# Mutating a minibinder against an Erwinia amylovora protein

The target was a putative DNA-binding protein from Erwinia amylovora.

Target sequence: MLNRLCHLYGFTLSRLLSEVEQDGIQLLRTDSQSLWYDAQSGYRRRSVSPPAQAFQAELVEARLDVGARIDYDLPPLAGLEQHIWMLGGVLEFTLDNRHWRLEQGDCLRFHLSGRSSFHAPEATGAHYALVVARP

Starting binder: SSEELAEEAEKTLIERLKVVKKLADYKRGRALIMGKPEKEQLEARYEELDRRLREIKEELKRIGDYDLAEEVEIVIELVAEELN

Predicted structure:
């Protein structure tokens, strides 16, 4: 019967679009969470709660290698709500002309208004959770 | 064997669909965190997975499993449509 891959296609697509979950409730197991590594910057993250049509926010667990720096230009969507929650190490964060040094347990929340920078000191690296939501 | 190729095609299809979903989220503005470097890596991954499916299709034809080779072709085309 010519259906093996076509059934898998339909089933997989349905699961990825999250149409099969009642009430929009979804358990996202650790092994289903996508990982991404940018070797150029030394940045890696795990997509803990990825984009979904029914939800306004994403949650990632992020790590910066020792000495890593990421500079972001103007955001494509102005005013995105962000929360940085430090889980380990140190993060030197800049938004426009202001600087914060975030240590384990600290939370910085803001609306992304302009250029930003994430920098992990050579001594520590950085490990943090990031929530991003539409305003 | 035909079964080994079928299993590899299944795994490759699943991974390709995961990549397609992420790229669609980016294109439609649903991905609030993904930037251009990740998008470009996903595009490269998509092409790699597409190439592997086409290789599996040709191997299935070579060993005479034309029915499964046709299924692979169908899903290649269906997944490509999801990006638009």
């Amino acid at each position: 019967m010519l259906n093996r891959l076509c059934h898998l296609y339909g089933f997989t697509l349905s699961r990825l679009l999250s149409e099969v979950e009642q009430d929009g409730i979804q358990l996202l197991r650790t092994d289903s969470q996508s990982l991404w590594y940018d070797a150029q910057s030394g940045y890696r993250r795990r997509s803990v709660s990825p984009p979904a049509q029914a939800f306004q926010a994403e949650l990632v667990e992020a790590r910066l290698d020792v000495g890593a720096r990421i500079d972001y230009d103007l955001p494509p969507l102005a005013g995105l709500e962000q929360h940085i929650w430090m889980l380990g190490g140190v993060l030197e964060f800049t938004l426009d002309n202001r600087h914060w040094r975030l240590e384990q347990g600290d939370c910085l929340r803001f609306h992304l208004s302009g250029r930003s920078s994430f920098h992990a000191p050579e001594a520590t690296g950085a490990h943090y959770a990031l929530v991003v939501a539409r305003p | 064997s035909s079964e080994e190729l079928a299993e590899e095609a299944e795994k490759t299809l699943i991974e390709r669909l995961k990549v397609v979903k992420k790229l669609a989220d980016y294109k439609r503005g649903r991905a609030l965190i993904m930037g251009k470097p990740e998008k470009e890596q996903l595009e490269a991954r998509y092409e790699e997975l597409d190439r592997r499916l086409r290789e599996i299709k040709e191997e299935l034809k070579r060993i005479g499993d034309y029915d499964l080779a046709e299924e692979v072709e169908i899903v290649i085309e269906l997944v490509a449509e999801e990006l638009n």

Every structure and outcome here is a computed prediction, and none has been measured in the lab.

## 1. I33F

The I33F variant lost a great deal of predicted affinity. In the starting design, Ile33 sat in the binder's loop and rested against the target's Arg45, Glu58, Val60 and Val132. With phenylalanine there, the binder could not be placed reliably. The rigid ring may be too large for this patch of target strands. The starting design remained the parent.

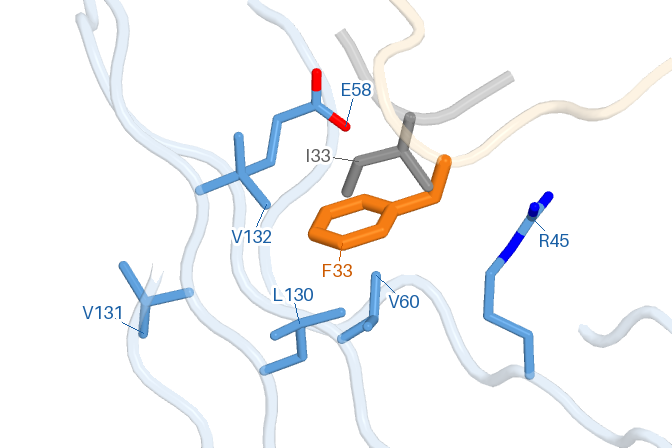
I33F near target Arg45, Glu58, Val60 and Val132, with the old side chain gray, the new one orange and target residues blue. These views use one predicted model apiece and draw its polar contacts as dashes; the text goes by what most predictions agree on, which may be fewer bonds.

## 2. E10K+L17P+E38N

When E10K+L17P+E38N was introduced into the parent, predicted binding declined steeply, and no convincing complex formed. Binder Glu10 and Glu38 had made salt bridges with target Arg4 and Arg45, respectively, while binder Leu17 lay against target Tyr9 and Thr12. Neither lysine nor asparagine can keep those bridges, and proline tends to disrupt a helix, so any of the three could be responsible.

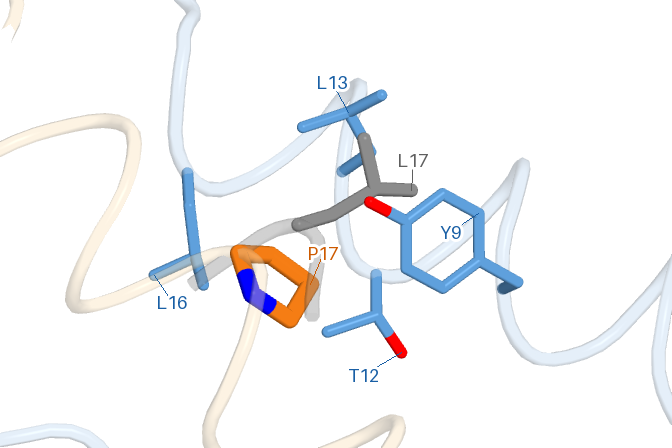
L17P beside target Tyr9, Thr12, Leu13 and Leu16.

## 3. K21M+L32K

For K21M+L32K, the model gave severely impaired binding and no dependable pose. In helix 1, binder Lys21 had touched target Leu16 and hydrogen-bonded to the backbone of target Pro51, a bond methionine cannot donate. The binder's loop residue Leu32 had nestled against target Val132, Ala133 and Arg134. Lysine probably suits that partly nonpolar spot poorly, though the two mutations were not separated.

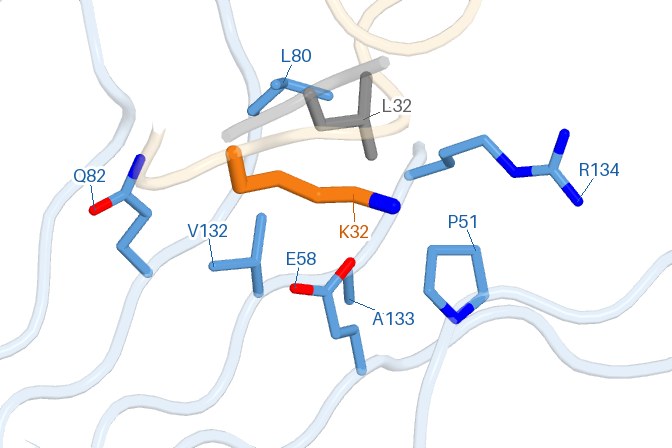
L32K among target Glu58, Leu80, Val132, Ala133 and Arg134.

## 4. K36R+D50N

The K36R+D50N variant gained predicted affinity and became the parent. Both positions lie in the binder's helix 2, and neither touched the target consistently before or after. Elsewhere, binder Lys21 and Arg30 reached target Val20, and target Tyr9 traded a hydrogen bond with binder Glu82 for one with the backbone of binder Ala80. These indirect shifts do not clearly explain the gain.

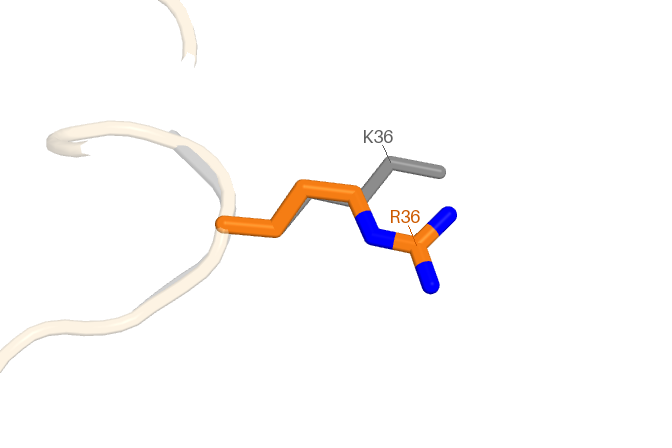
K36R, with no target residue close enough to be drawn.

## 5. E71P

When E71P entered the new parent, modelled binding fell sharply. Binder Glu71, in helix 3, had touched target Leu2 and Leu5 and hydrogen-bonded to the backbone of target Arg4 and Leu5. Proline kept only the Leu2 contact. Glutamate likely caps the exposed backbone NH groups at the start of the target helix. Proline cannot do that, and it may also distort the binder's own helix.

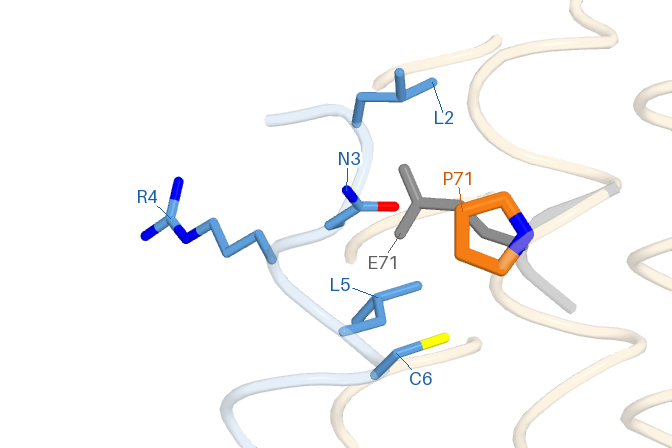
E71P facing target Leu2, Asn3, Arg4, Leu5 and Cys6.

## 6. A6E+V72W

The prediction for A6E+V72W was greatly impaired binding. In helix 1, the binder's new Glu6 formed a salt bridge with target Arg4, which alanine had simply touched, but the bridge from binder Glu3 to that arginine disappeared. In helix 3, Trp72 lost the hold that valine had on target Leu5, and binder Ala9 lost its contact there too. The variant apparently swapped one bridge for another while giving up nonpolar packing.

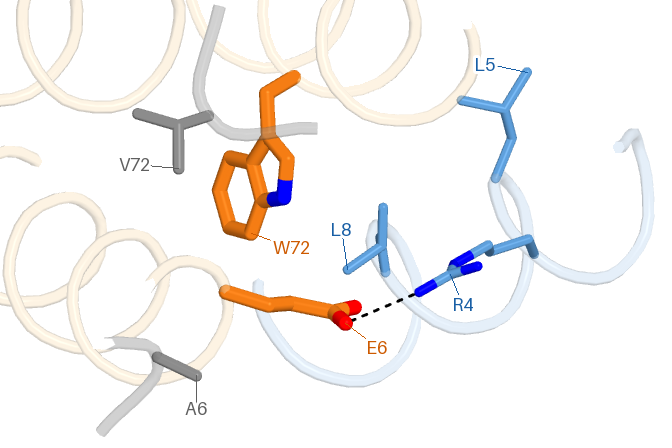
A6E and V72W near target Arg4, Leu5 and Leu8.

## 7. M34L

The M34L variant suffered a large loss of predicted affinity. Met34, in the binder's loop, had only grazed target Arg45, and leucine merely brushed that residue and target Tyr72. Nearby, binder Leu32 gained target Leu80, while binder Asp25, Arg30 and Ile33 lost contacts. The loop may be sensitive to side-chain shape, but the direct contacts do not account for so large a drop.

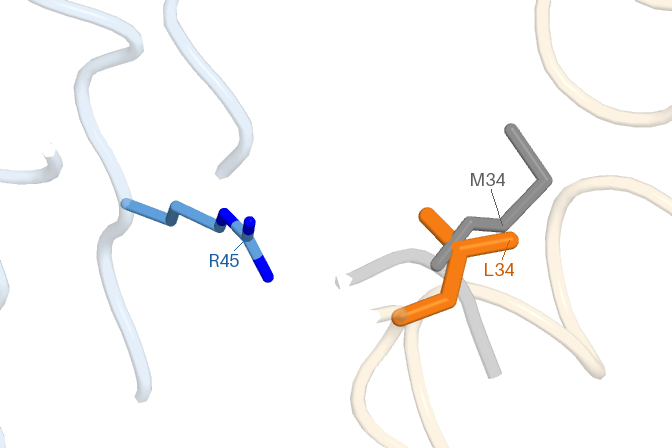
M34L next to target Arg45.

## 8. E3K+L32K+L83T

With E3K+L32K+L83T added to the parent, computed binding declined drastically, leaving no trustworthy pose. Binder Glu3 had paired with target Arg4, which lysine should repel. Binder Leu83, at the end of helix 3, had met target Leu13, Leu16 and Leu17, a greasy surface less suited to small, polar threonine. L32K again put a charge where leucine had packed against target Val132, although it was never tested alone.

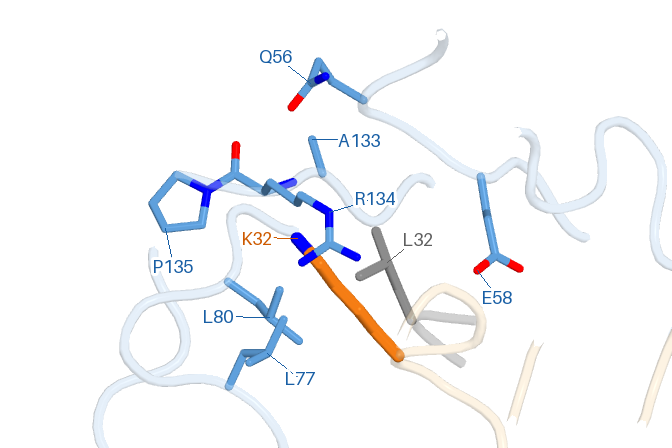
L32K, with the variant laid onto the parent's pose, near target Glu58, Leu80, Ala133 and Arg134.

## 9. P37A+V75W

Modelling of P37A+V75W showed strongly impaired binding. At the start of binder helix 2, alanine kept little of proline's contact with target Trp36. In helix 3, Val75 had sat against target Leu5 and Cys6, whereas tryptophan left Leu5 and spread across target Cys6, Tyr9, Gly10 and Leu13. The salt bridge from binder Glu10 to target Arg4 also broke. The large ring may have won its contacts by nudging the binder out of place.

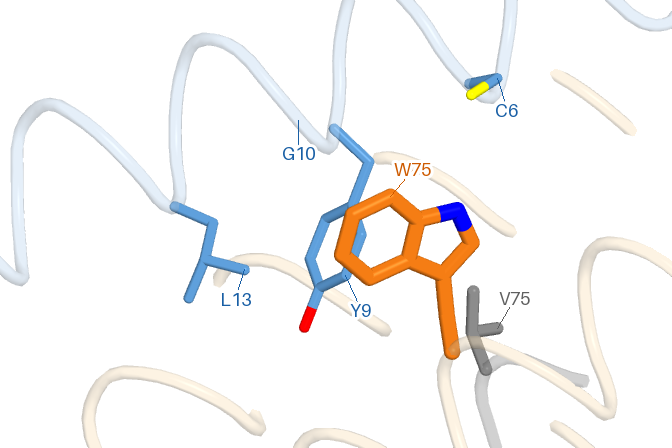
V75W, with the old binder laid onto the new pose, beside target Cys6, Tyr9, Gly10 and Leu13.

## 10. G35P

The G35P variant gained affinity in the model and was carried forward. Gly35, in the binder's loop, had made no lasting contact, but proline settled against target Ile70 and Tyr72. Binder Tyr26 also reached target Pro75, amid other gains and losses. Proline plausibly helped in two ways, by offering a nonpolar ring to hydrophobic neighbours and by stiffening a flexible loop.

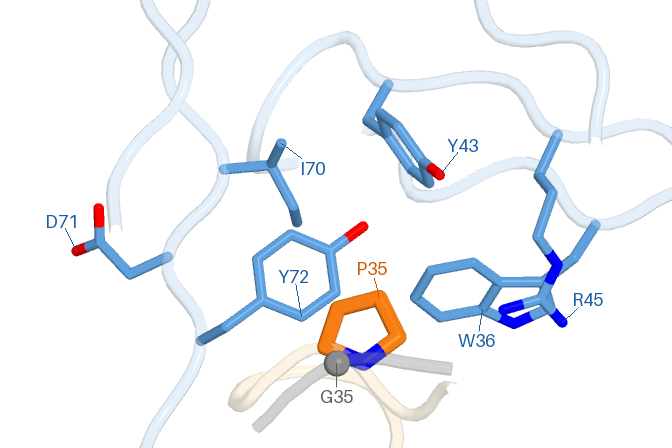
G35P, with the old binder laid onto the new pose, near target Trp36, Ile70 and Tyr72.

## 11. I14L+L17F+E38Y

When I14L+L17F+E38Y was introduced, predicted binding declined. In binder helix 1, Leu14 kept isoleucine's contacts with target Leu8 and Thr12, and Phe17 extended to target Leu13 and Leu16. However, the binder's own Leu13 came away from target Leu8 and Tyr9. In helix 2, Tyr38 stayed against target Trp36 but could not keep glutamate's salt bridge to target Arg45. Those losses may have outweighed the added aromatic surface.

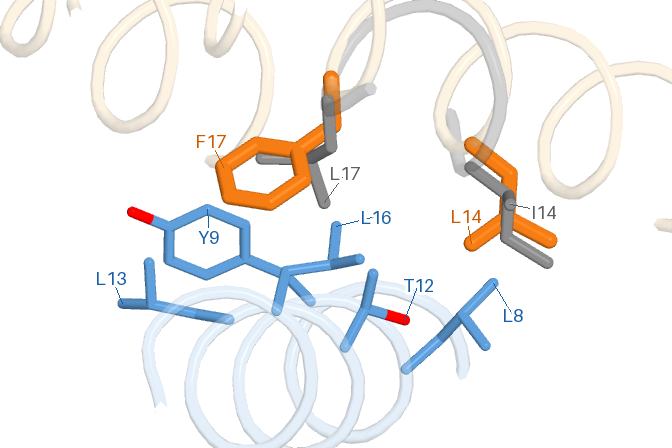
L17F and I14L along target Leu8, Tyr9, Thr12, Leu13 and Leu16.

## 12. P37I+V72A+E82L

For P37I+V72A+E82L, the model returned improved binding, making this the parent. Binder position 37 switched from target Ile70 to Gln40. In helix 3, Ala72 only skimmed target Leu5, and Leu82 kept the contact with target Leu13 while giving up glutamate's hydrogen bond to target Tyr9. The contacts offer no clear reason for the improvement, and no single mutation can take the credit.

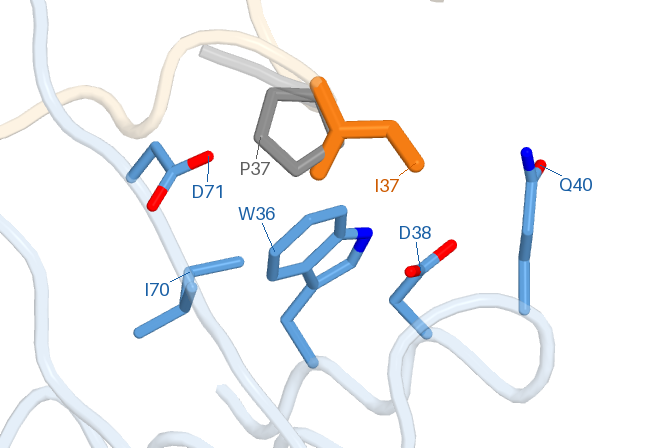
P37I near target Trp36, Asp38, Gln40 and Ile70.

## 13. E71L+V75E+L78F

The E71L+V75E+L78F variant lost predicted affinity. All three mutations lie in binder helix 3. Leu71 could not reproduce glutamate's hydrogen bonds to the backbone of target Arg4, Leu5 and Cys6. Glu75 touched target Tyr9 instead of Leu5 and Cys6, and Phe78 hardly reached that tyrosine. As with E71P, losing the helix cap is a likely cost, here perhaps compounded by a charge at a nonpolar position.

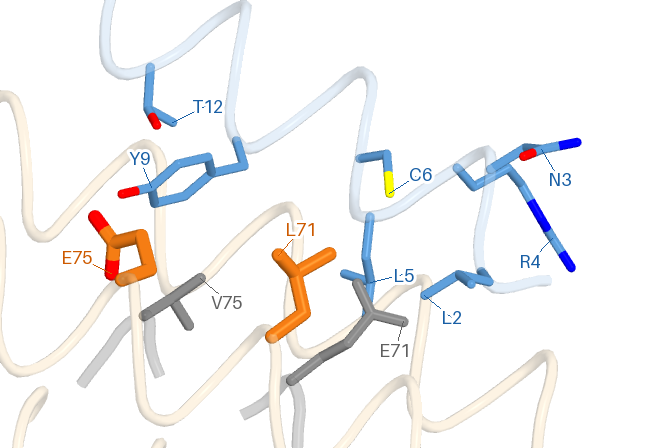
E71L and V75E opposite target Arg4, Leu5, Cys6 and Tyr9.

## 14. L32Y+E38P

When the parent received L32Y+E38P, predicted binding plunged and the binder's placement became uncertain. Binder Leu32 had fitted among target Glu58, Leu80, Val132 and Ala133, with a backbone hydrogen bond to Glu58. Tyrosine may be too bulky and polar for that site. Proline at binder position 38 removed the charge that paired with target Arg45, so either mutation could have contributed.

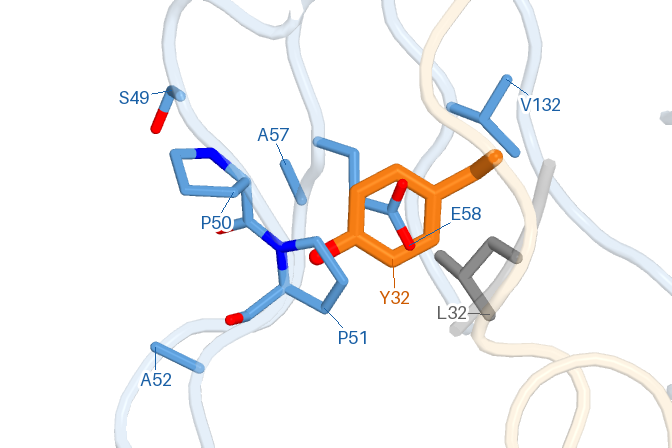
L32Y, with the variant laid onto the parent's pose, near target Pro51, Glu58 and Val132.

## 15. I33S+A72M

The computed result for I33S+A72M was impaired binding. Binder Ile33 had packed against target Glu58, Val60 and Val132, whereas serine made only glancing contacts. Binder Met72 engaged target Leu5 no better than alanine had. Taken with I33F, this suggests that position 33 needs a medium-sized aliphatic side chain, though A72M may share the blame.

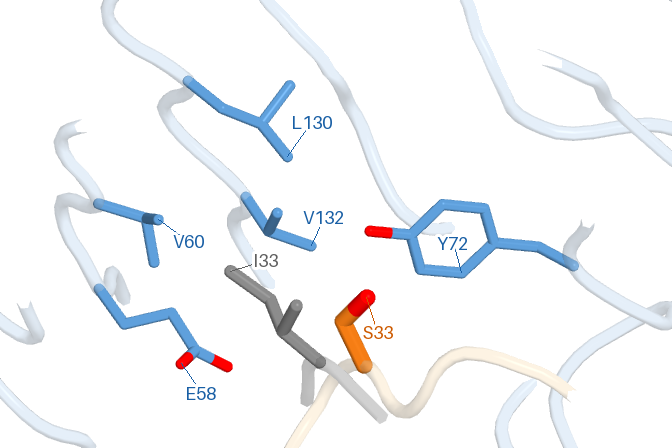
I33S beside target Glu58, Val60, Tyr72 and Val132.

## 16. I14V+L78W

The I14V+L78W variant gained predicted affinity and was kept. In binder helix 1, the smaller Val14 retained the contacts with target Leu8 and Thr12. In helix 3, Trp78 lay against target Tyr9, as leucine had, and also reached target Cys6. Broader coverage of the target helix by the indole ring is a reasonable explanation, but neither mutation was tried by itself.

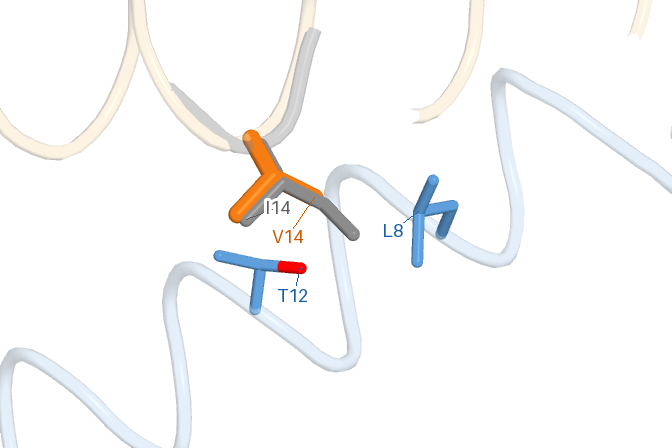
I14V next to target Leu8 and Thr12.

## What this target wants from a binder

The last variant was the best overall, with far better predicted binding than the start. It carried I14V+G35P+K36R+P37I+D50N+V72A+L78W+E82L.

Final binder: SSEELAEEAEKTLVERLKVVKKLADYKRGRALIMPRIEKEQLEARYEELNRRLREIKEELKRIGDYDLAEEAEIVIEWVAELLN

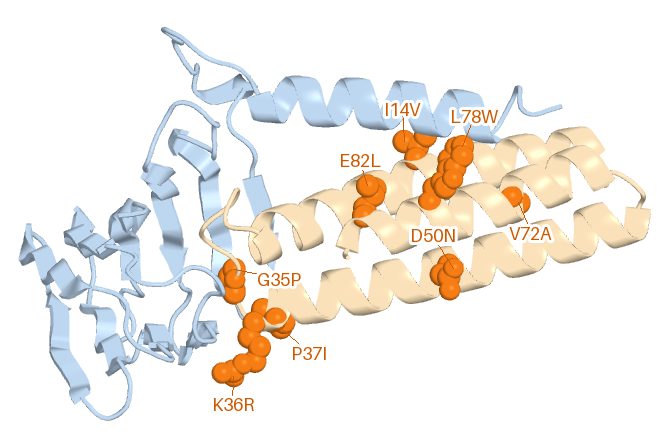
The final complex, with the target pale blue, the binder pale orange and the side chains that differ from the start as orange spheres.

Along the target's N-terminal helix, the predictions favor a hydrophobic binder face. Binder Leu13, Val14, Leu17, Val75, Trp78 and Leu82 covered the stretch from target Leu5 to Leu13. Acidic residues secured its end, with binder Glu3 and Glu10 pairing with target Arg4 and binder Glu71 hydrogen-bonding to the exposed backbone.

Against the target's strands, the predictions favor aliphatic Leu32 and Ile33 beside target Val132, methionine retained at binder position 34, and Pro35 against target Ile70 and Tyr72. Complementary charges bordered this patch. Binder Glu38 paired with target Arg45, and binder Arg36, which had no steady partner when introduced, bridged to target Asp71 and Asp73 in the final model, despite lying near target Arg115.

The clearest changes to avoid are I33F, M34L and E71P, each predicted to be very costly alone. Combined mutations give weaker evidence against removing the binder's paired acidic residues, placing lysine or tyrosine at position 32, or enlarging positions 72 and 75. Extra bulk was no guarantee of better predicted binding, especially when established contacts were lost along the way.